Biochemist: A serine near the end of a helix, ringed by nanobody side chains, marks this site on the plasmid maintenance system killer protein from Arcicella.

The target sequence is: MIVEFISEELLNLYVGNQKGKPKFQESVLRQYRKVIDLMLSVESIADLRQFKSLNLHALERELVGKFAVRVNMKYRIVFSLIEDEIQIEGILVEDLTDYH

The starting nanobody is: QVQLVESGGGLVQAGGSLRLSCAASGSVSGIYQMGWYRQAPGKQREVVATSPARTSPIYADSVKGRFTISRDNDKNTVDLQMNNLKPEDTADYYCRAVLIGKGFKLDYYWGQGTQVTVSS

Folding the sequences together gives this model.
């Protein structure tokens, strides 16, 4: 799929070019990168749902229209769909955040 | 700009092997993923295997144990070794590269494809 990032910080976490004091443990960043690589590799959200360990699910309330996938016990990736790309499904990565 | 050229496709009997190669040229230092995709006539394109820069290769379930993806960073190539080929592996095979673009975007480049036909 097409993957976009809402911020330069989220892209820099993927490419390994983060600056300053580390915000996340290296194990979290490795898993973040693995999940982004998987999103890039598959061609649809339906394919992504088949990876049960990701716990892909829709979010509710103020985050309606957004989705989450699991990074580990503490962290998740929050994303939305790119609706303008009807031929190719796309993801906008919005946050790497804890559950709380 | 990156150009991708596939080679190694052809006609092979079931149970045989082929090796596909994809050569990248141009601004190749920023490649974060290379991979192989395939499309059979009348079907949607699907992932076969990808080789990310920082993580282990990713394979479609249908090719695990039969196909091996490998990169050569000195030659800027990605190869797909295809063993124990089956008629259902018949498709056009496409190379794709993913690079950092400007801002916080990625750029996507595709080759023109190479045809693989597996006869029974």
């Amino acid at each position: 799929m097409i993957v976009e990032f809402i911020s330069e910080e989220l892209l820099n976490l993927y490419v390994g070019n983060q600056k300053g004091k580390p915000k996340f443990q290296e194990s979290v960043l490795r898993q973040y990168r693995k999940v982004i690589d998987l999103m890039l590799s598959v061609e649809s959200i339906a394919d992504l749902r088949q990876f049960k360990s990701l716990n892909l699910h829709a979010l509710e309330r103020e985050l309606v229209g957004k989705f989450a996938v699991r990074v580990n016990m503490k962290y998740r990736i929050v994303f939305s769909l790119i609706e303008d790309e009807i031929q190719i499904e796309g993801i906008l990565v919005e946050d790497l955040t804890d559950y709380h | 700009q990156v150009q991708l050229v596939e080679s190694g496709g052809g006609l092979v009997q079931a149970g045989g092997s082929l090796r596909l190669s994809c050569a990248a040229s141009g601004s190749v230092s920023g490649i974060y993923q290379m991979g192989w995709y395939r499309q059979a006539p009348g079907k949607q394109r699907e992932v076969v295997a990808t080789s990310p820069a920082r993580t282990s290769p990713i394979y479609a379930d249908s090719v695990k144990g039969r196909f091996t993806i490998s990169r050569d960073n000195d030659k800027n190539t990605v190869d797909l070794q295809m063993n124990n080929l089956k008629p259902e592996d018949t498709a056009d095979y496409y190379c794709r590269a993913v690079l950092i673009g400007k801002g916080f975007k990625l750029d996507y480049y595709w080759g023109q494809g190479t045809q693989v036909t597996v006869s029974s």

Numbering runs sequentially along each chain, with no antibody scheme. What kind of evidence is there?

Structural biologist: Every structure and every shift in binding is computed, not measured.

Biochemist: The first step is A53L/K105R. Ala53 in CDR2 has no steady contact, and Lys105 in CDR3 grazes the target's Leu11. Is predicted binding enhanced?

Structural biologist: Yes, enhanced, and both replacements carry forward. Leu53 still makes no steady contact, while Arg105 lies against the target's Ile2 and Glu4 and forms a salt bridge with Asp84. The binder's Phe104 and Leu106 gain backbone hydrogen bonds to the target's Phe5 and Val3. That strand pairing may explain the gain, though neither replacement is tested alone.

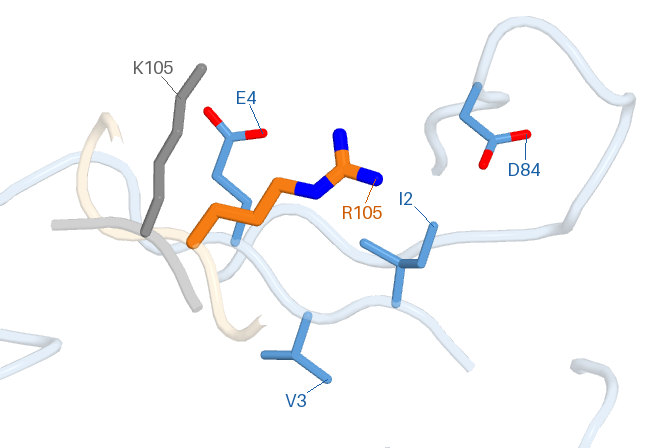
K105R near the target's Ile2, Glu4 and Asp84, with the old side chain gray, the new one orange and target residues blue. Dashes in these pictures mark polar contacts in a single prediction; some don't hold up in repeat predictions, and the text doesn't count them.

Biochemist: Next is P52A/T55P in CDR2. Pro52 rests on the target's Asp37, while Thr55 hydrogen-bonds to it and touches Arg33 and Lys34. Does this raise, lower or preserve predicted binding?

Structural biologist: It lowers it sharply. The pose shifts, Ala52 loses steady contact, and Pro55 only brushes the target's Arg33. Proline lacks threonine's hydroxyl, and both replacements probably disturb the loop's shape.

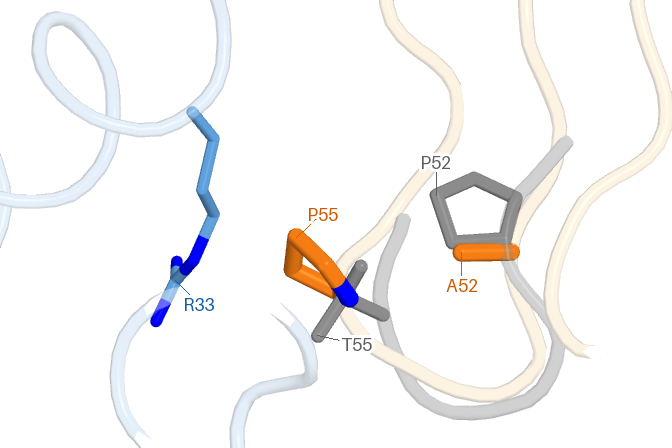
P52A/T55P by the target's Arg33, with the old binder laid onto the new pose.

Biochemist: P52D/L106I replaces that proline again, along with Leu106, which pairs with the target's Val3 backbone and nestles against Phe5, Tyr14 and Leu40. Does the modelled complex strengthen or weaken?

Structural biologist: It weakens greatly, and no reliable pose emerges. Asp52 might be repelled by the target's Asp37, but the two replacements cannot be separated here.

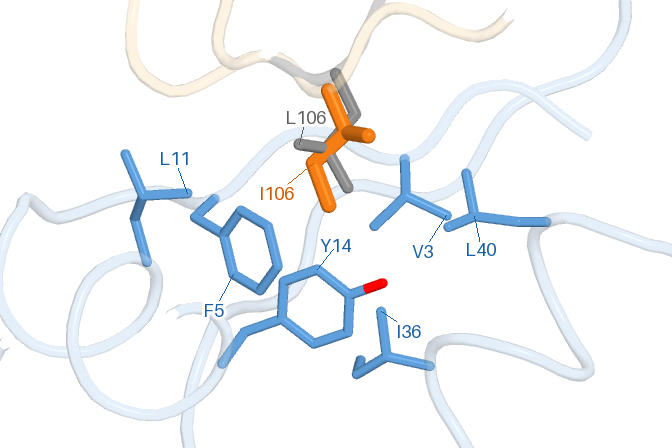
L106I among the target's Phe5, Tyr14 and Leu40.

Biochemist: Gln33 in CDR1 hydrogen-bonds to the target's Ser41 and the backbone of Asp37. How does Q33R fare against the best design so far?

Structural biologist: Far worse in the prediction, with no trustworthy placement. Arginine is probably too long for a spot where a neutral amide fits against the helix.

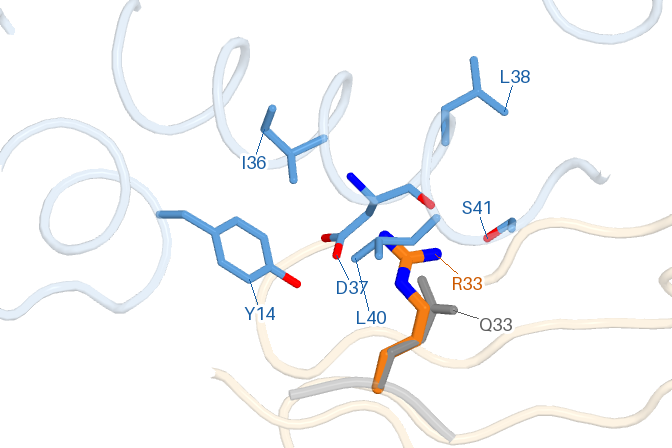
Q33R near the target's Asp37 and Ser41, with the variant laid onto the earlier design's pose.

Biochemist: Is there any predicted binding benefit from L106R, at the leucine touching the target's Phe5, Tyr14 and Leu40?

Structural biologist: None. It is a severe liability, again leaving the pose unresolved. Burying a charge in that hydrophobic patch is likely costly.

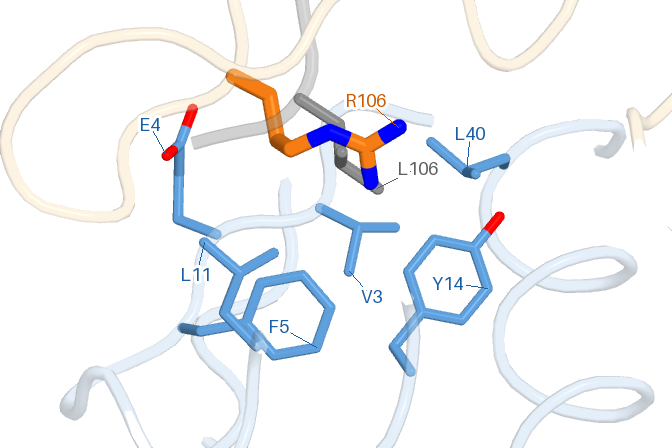
L106R beside the target's Phe5, Tyr14 and Leu40.

Biochemist: Ile100 in CDR3 leans on the target's Val15. Is I100V expected to enhance or reduce affinity?

Structural biologist: Neither. Val100 touches the target's Leu11 instead, apparently a fair exchange, even though the binder's Arg105 loses its salt bridge. The design keeps Ile100.

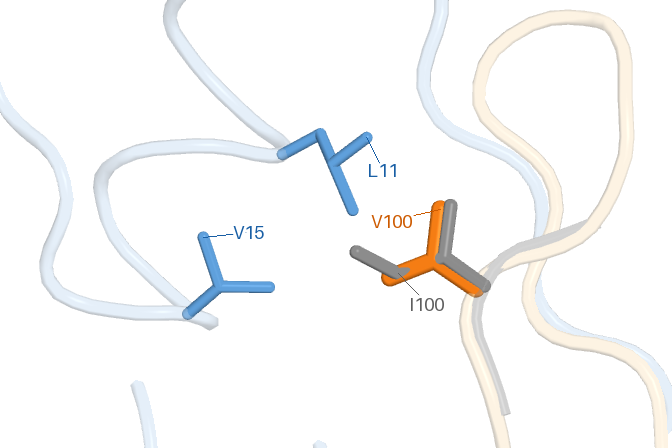
I100V with the target's Leu11 and Val15.

Biochemist: L106G removes the side chain that meets the target's Phe5, Tyr14 and Leu40. Is modelled binding enhanced?

Structural biologist: No, diminished. Gly106 keeps the backbone bond to the target's Val3 but loses the packing, so strand pairing alone seems insufficient.

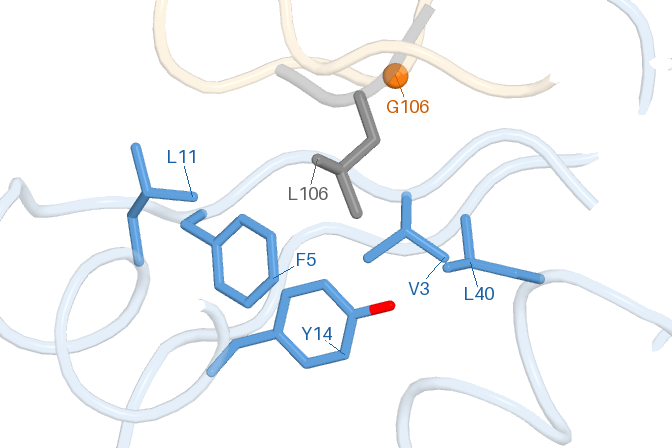
L106G near the target's Val3, Phe5, Tyr14 and Leu40.

Biochemist: Now P52N/Y108D. Pro52 sits on the target's Asp37. Tyr108 in CDR3 touches the target's Met1, Ile2 and Leu40 and hydrogen-bonds to the backbone of the first two. Does predicted binding rise, fall or hold?

Structural biologist: It falls steeply, and the nanobody shifts. Asn52 has no steady partner, and Asp108 scarcely reaches the target's Leu40. The binder's Gln33 loses its original hydrogen bonds, as with P52A/T55P. Losing the proline is a common thread, but aspartate may also suit those hydrophobic neighbors poorly.

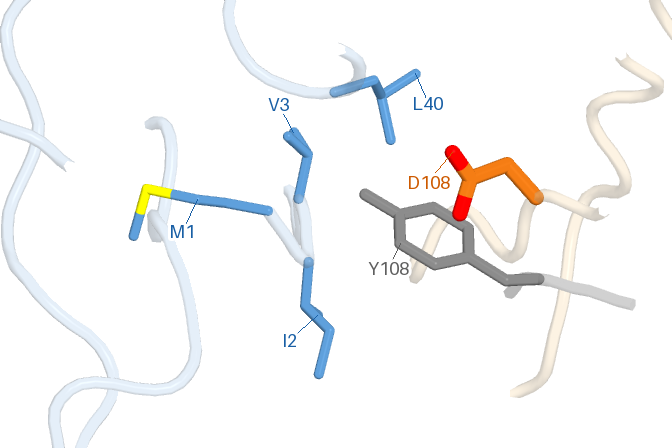
Y108D near the target's Met1, Ile2 and Leu40.

Biochemist: Y108H replaces the same tyrosine, at the target's Met1, Ile2 and Leu40. Does it strengthen or weaken the predicted complex?

Structural biologist: It strengthens it, and joins the best design so far. His108 still lies against the target's Met1 and Ile2 and bonds to the Met1 backbone, but leaves Leu40, whose backbone gains a hydrogen bond from the binder's Tyr37. The smaller ring may fit more easily, though the contacts do not clearly explain the gain.

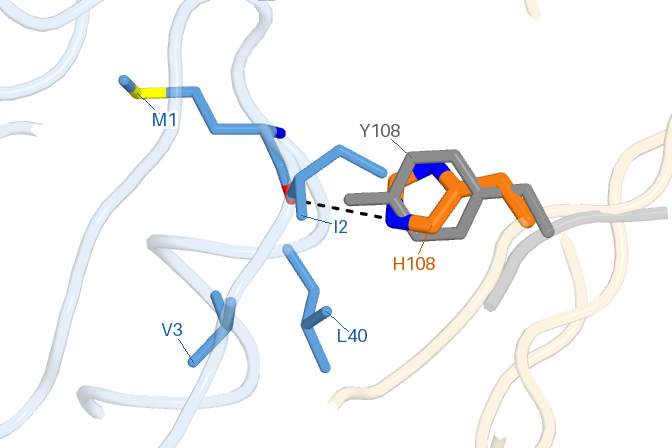
Y108H near the target's Met1, Ile2 and Leu40.

Biochemist: Ile58 in CDR2 touches the target's Asp37 and Leu38. How does I58V compare in the prediction?

Structural biologist: It fares about equally, so Ile58 stays. Valine retains only the target's Leu38, suggesting that the contact with Asp37 adds little.

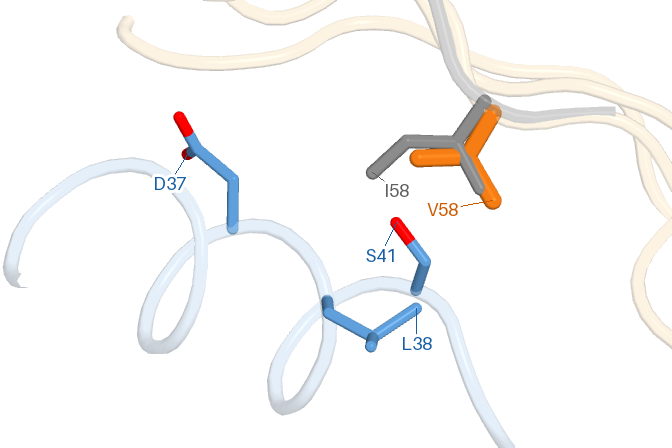
I58V beside the target's Asp37 and Leu38.

Biochemist: Phe104 pairs with the target's Phe5 backbone and lies along Phe5, Ser7, Glu8 and Leu11. Any computed benefit from F104M?

Structural biologist: No benefit, no harm, and it is not kept. Methionine preserves those contacts and adds the target's Ile6, so an aromatic ring seems unnecessary.

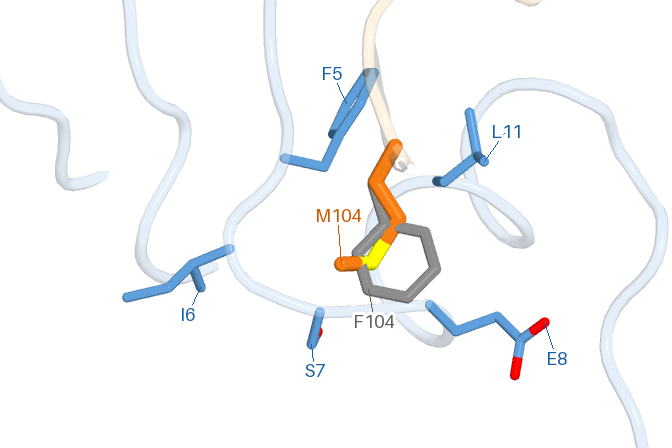
F104M along the target's Phe5, Ile6, Ser7, Glu8 and Leu11.

Biochemist: T50S/T55N changes two CDR2 threonines. Thr50 touches and hydrogen-bonds to the target's Ser41, while Thr55 bonds to Asp37 beside Arg33 and Lys34. Is it expected to enhance or reduce affinity?

Structural biologist: Neither, and the threonines remain. Ser50 and Asn55 shed some packing but keep both hydrogen bonds, which are probably what matters here.

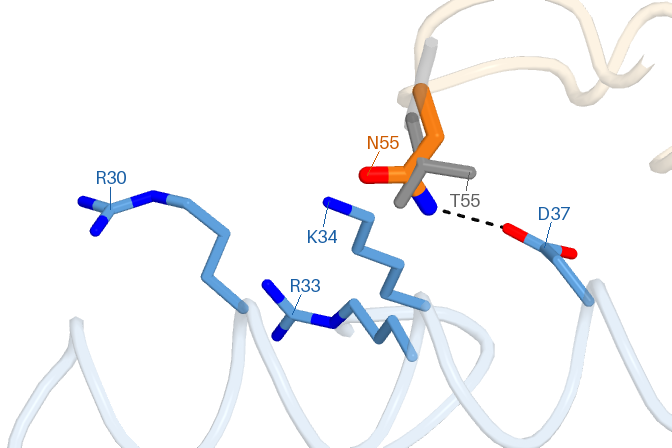
T55N near the target's Arg33, Lys34 and Asp37.

Biochemist: Then R54H/I100L. Arg54 in CDR2 bonds to the target's Val15 backbone, close to the like charge of the target's Arg33. Ile100 also touches Val15. Is predicted binding enhanced?

Structural biologist: No, essentially unaltered, and neither is adopted. His54 settles against the target's Tyr14, Arg33 and Asp37, hydrogen-bonding with Tyr14 and Asp37, while Leu100 moves to Leu11. Losses elsewhere, including the binder's Val47 contact with the target's Ser41, may offset these gains.

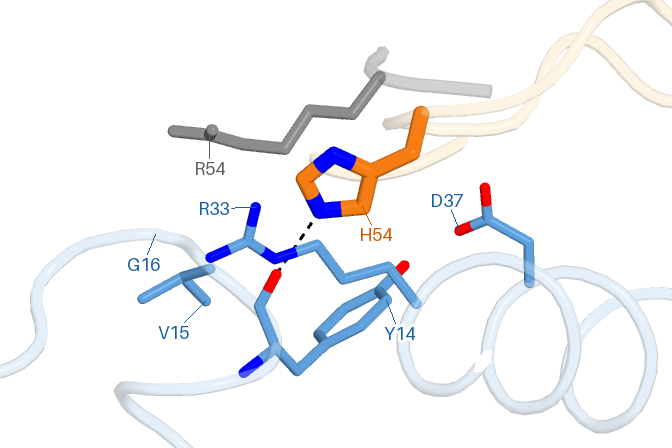
R54H among the target's Tyr14, Val15, Arg33 and Asp37.

Biochemist: Take L106I alone, where leucine meets the target's Phe5, Tyr14 and Leu40. Does it raise, lower or preserve modelled binding?

Structural biologist: It lowers it. Isoleucine keeps the same partners, but the binder's Arg105 and His108 come off the target's Ile2. Branching next to the backbone may nudge the loop out of place. The drop is milder than with P52D/L106I, hinting that Asp52 contributes to that loss, although position 108 also differs.

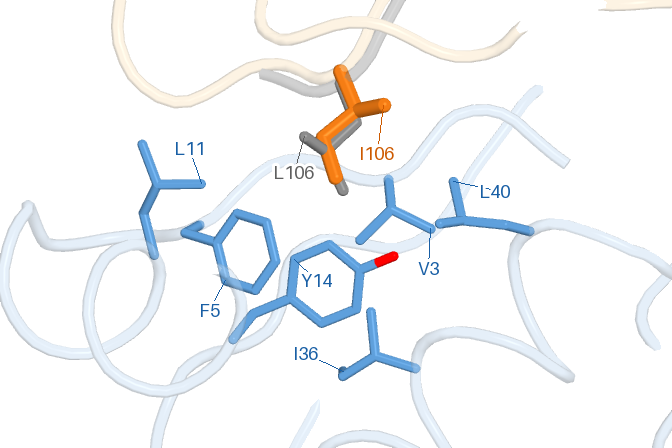
L106I against the target's Val3, Phe5, Tyr14 and Leu40.

Biochemist: F104R puts a charge where phenylalanine lies along the target's Phe5, Ser7, Glu8 and Leu11. Does the computed complex strengthen or weaken?

Structural biologist: It does neither, so Phe104 stays. Arginine keeps the pairing and packing, reaches the target's Ile6 and adds a hydrogen bond to the Phe5 backbone. Its long stem presumably stands in for the ring, as methionine does.

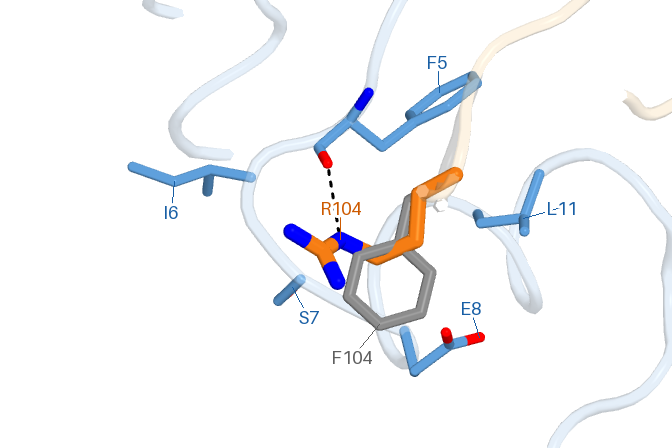
F104R along the target's Phe5, Ile6, Ser7, Glu8 and Leu11.

Biochemist: Consider L106N/H108L. Leu106 contacts the target's Phe5, Tyr14 and Leu40, and His108 holds Met1 and Ile2. How is it predicted to fare against the best design so far?

Structural biologist: Worse. Asn106 keeps the backbone pairing and touches the target's Val3 and Leu40, but loses both aromatic rings. Leu108 retains only the target's Ile2. Either replacement could be responsible, since each gives up hydrophobic contact.

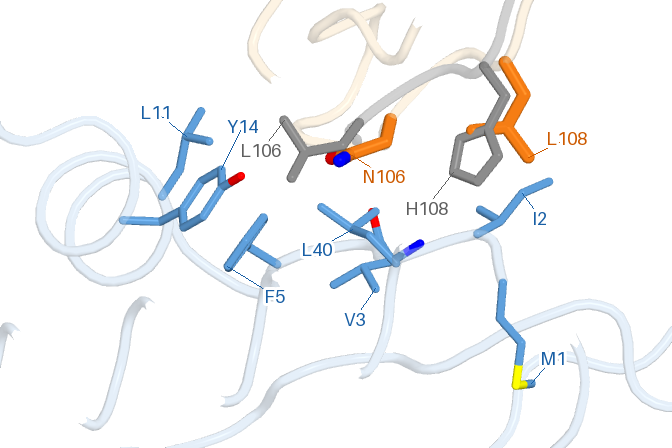
L106N/H108L near the target's Met1, Ile2, Phe5, Tyr14 and Leu40.

Biochemist: R54E reverses the charge of the residue that bonds to the target's Val15 backbone near Arg33. Any predicted benefit?

Structural biologist: No benefit, no harm, and Arg54 remains. Glutamate finds no steady contact, not even with the target's Arg33. Relieved repulsion may balance the lost hydrogen bond, or the position may simply matter little.

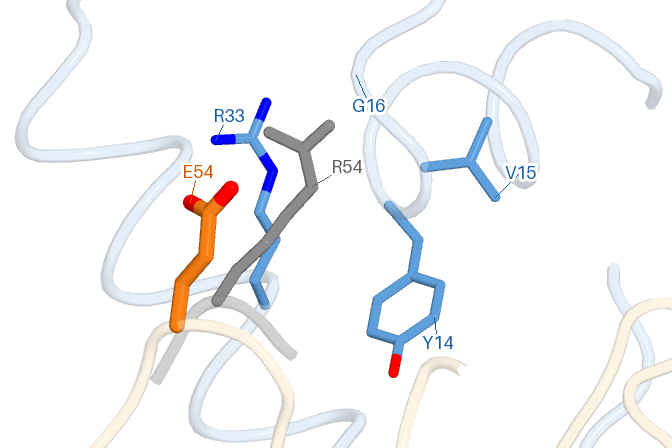
R54E near the target's Val15 and Arg33.

Biochemist: Which design is best overall?

Structural biologist: The one carrying A53L/K105R/Y108H, which is predicted to bind better than the starting nanobody and has a confidently modelled interface.

Its sequence is: QVQLVESGGGLVQAGGSLRLSCAASGSVSGIYQMGWYRQAPGKQREVVATSPLRTSPIYADSVKGRFTISRDNDKNTVDLQMNNLKPEDTADYYCRAVLIGKGFRLDHYWGQGTQVTVSS

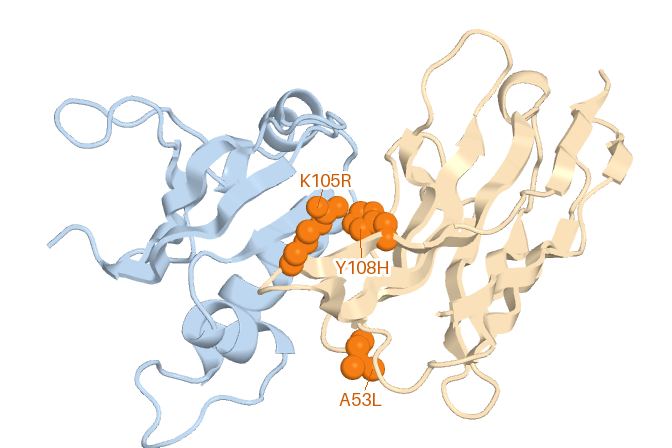
The whole final complex, with the target pale blue, the binder pale orange and side chains that differ from the start as orange spheres.

Biochemist: What does this target want from a binder?

Structural biologist: The predictions favor a CDR3 that pairs with the target's first strand at Val3 and Phe5 and sets Leu106 against Phe5, Tyr14 and Leu40. Glycine, arginine and even isoleucine do worse there. They prefer histidine to tyrosine at binder position 108. They also favor Arg105, though only as tested alongside Leu53, and its salt bridge to the target's Asp84 is absent from the final model.

On the helix bearing the target's Asp37 and Ser41, they favor Gln33 over arginine, and small hydrogen-bonding side chains at binder positions 50 and 55. Pro52 looks worth keeping, since every variant lacking it fares far worse, albeit always with a second replacement. The framework's Tyr37, Arg45 and Val47 meet the target's Ser41 and Glu43 but go untested.

Binder positions 54 and 104 accept varied chemistry, and 58 and 100 tolerate similar aliphatic side chains, all without predicted gain. Above all, the predictions argue against burying charge in the hydrophobic patch, crowding the helix or disturbing the shape of CDR2.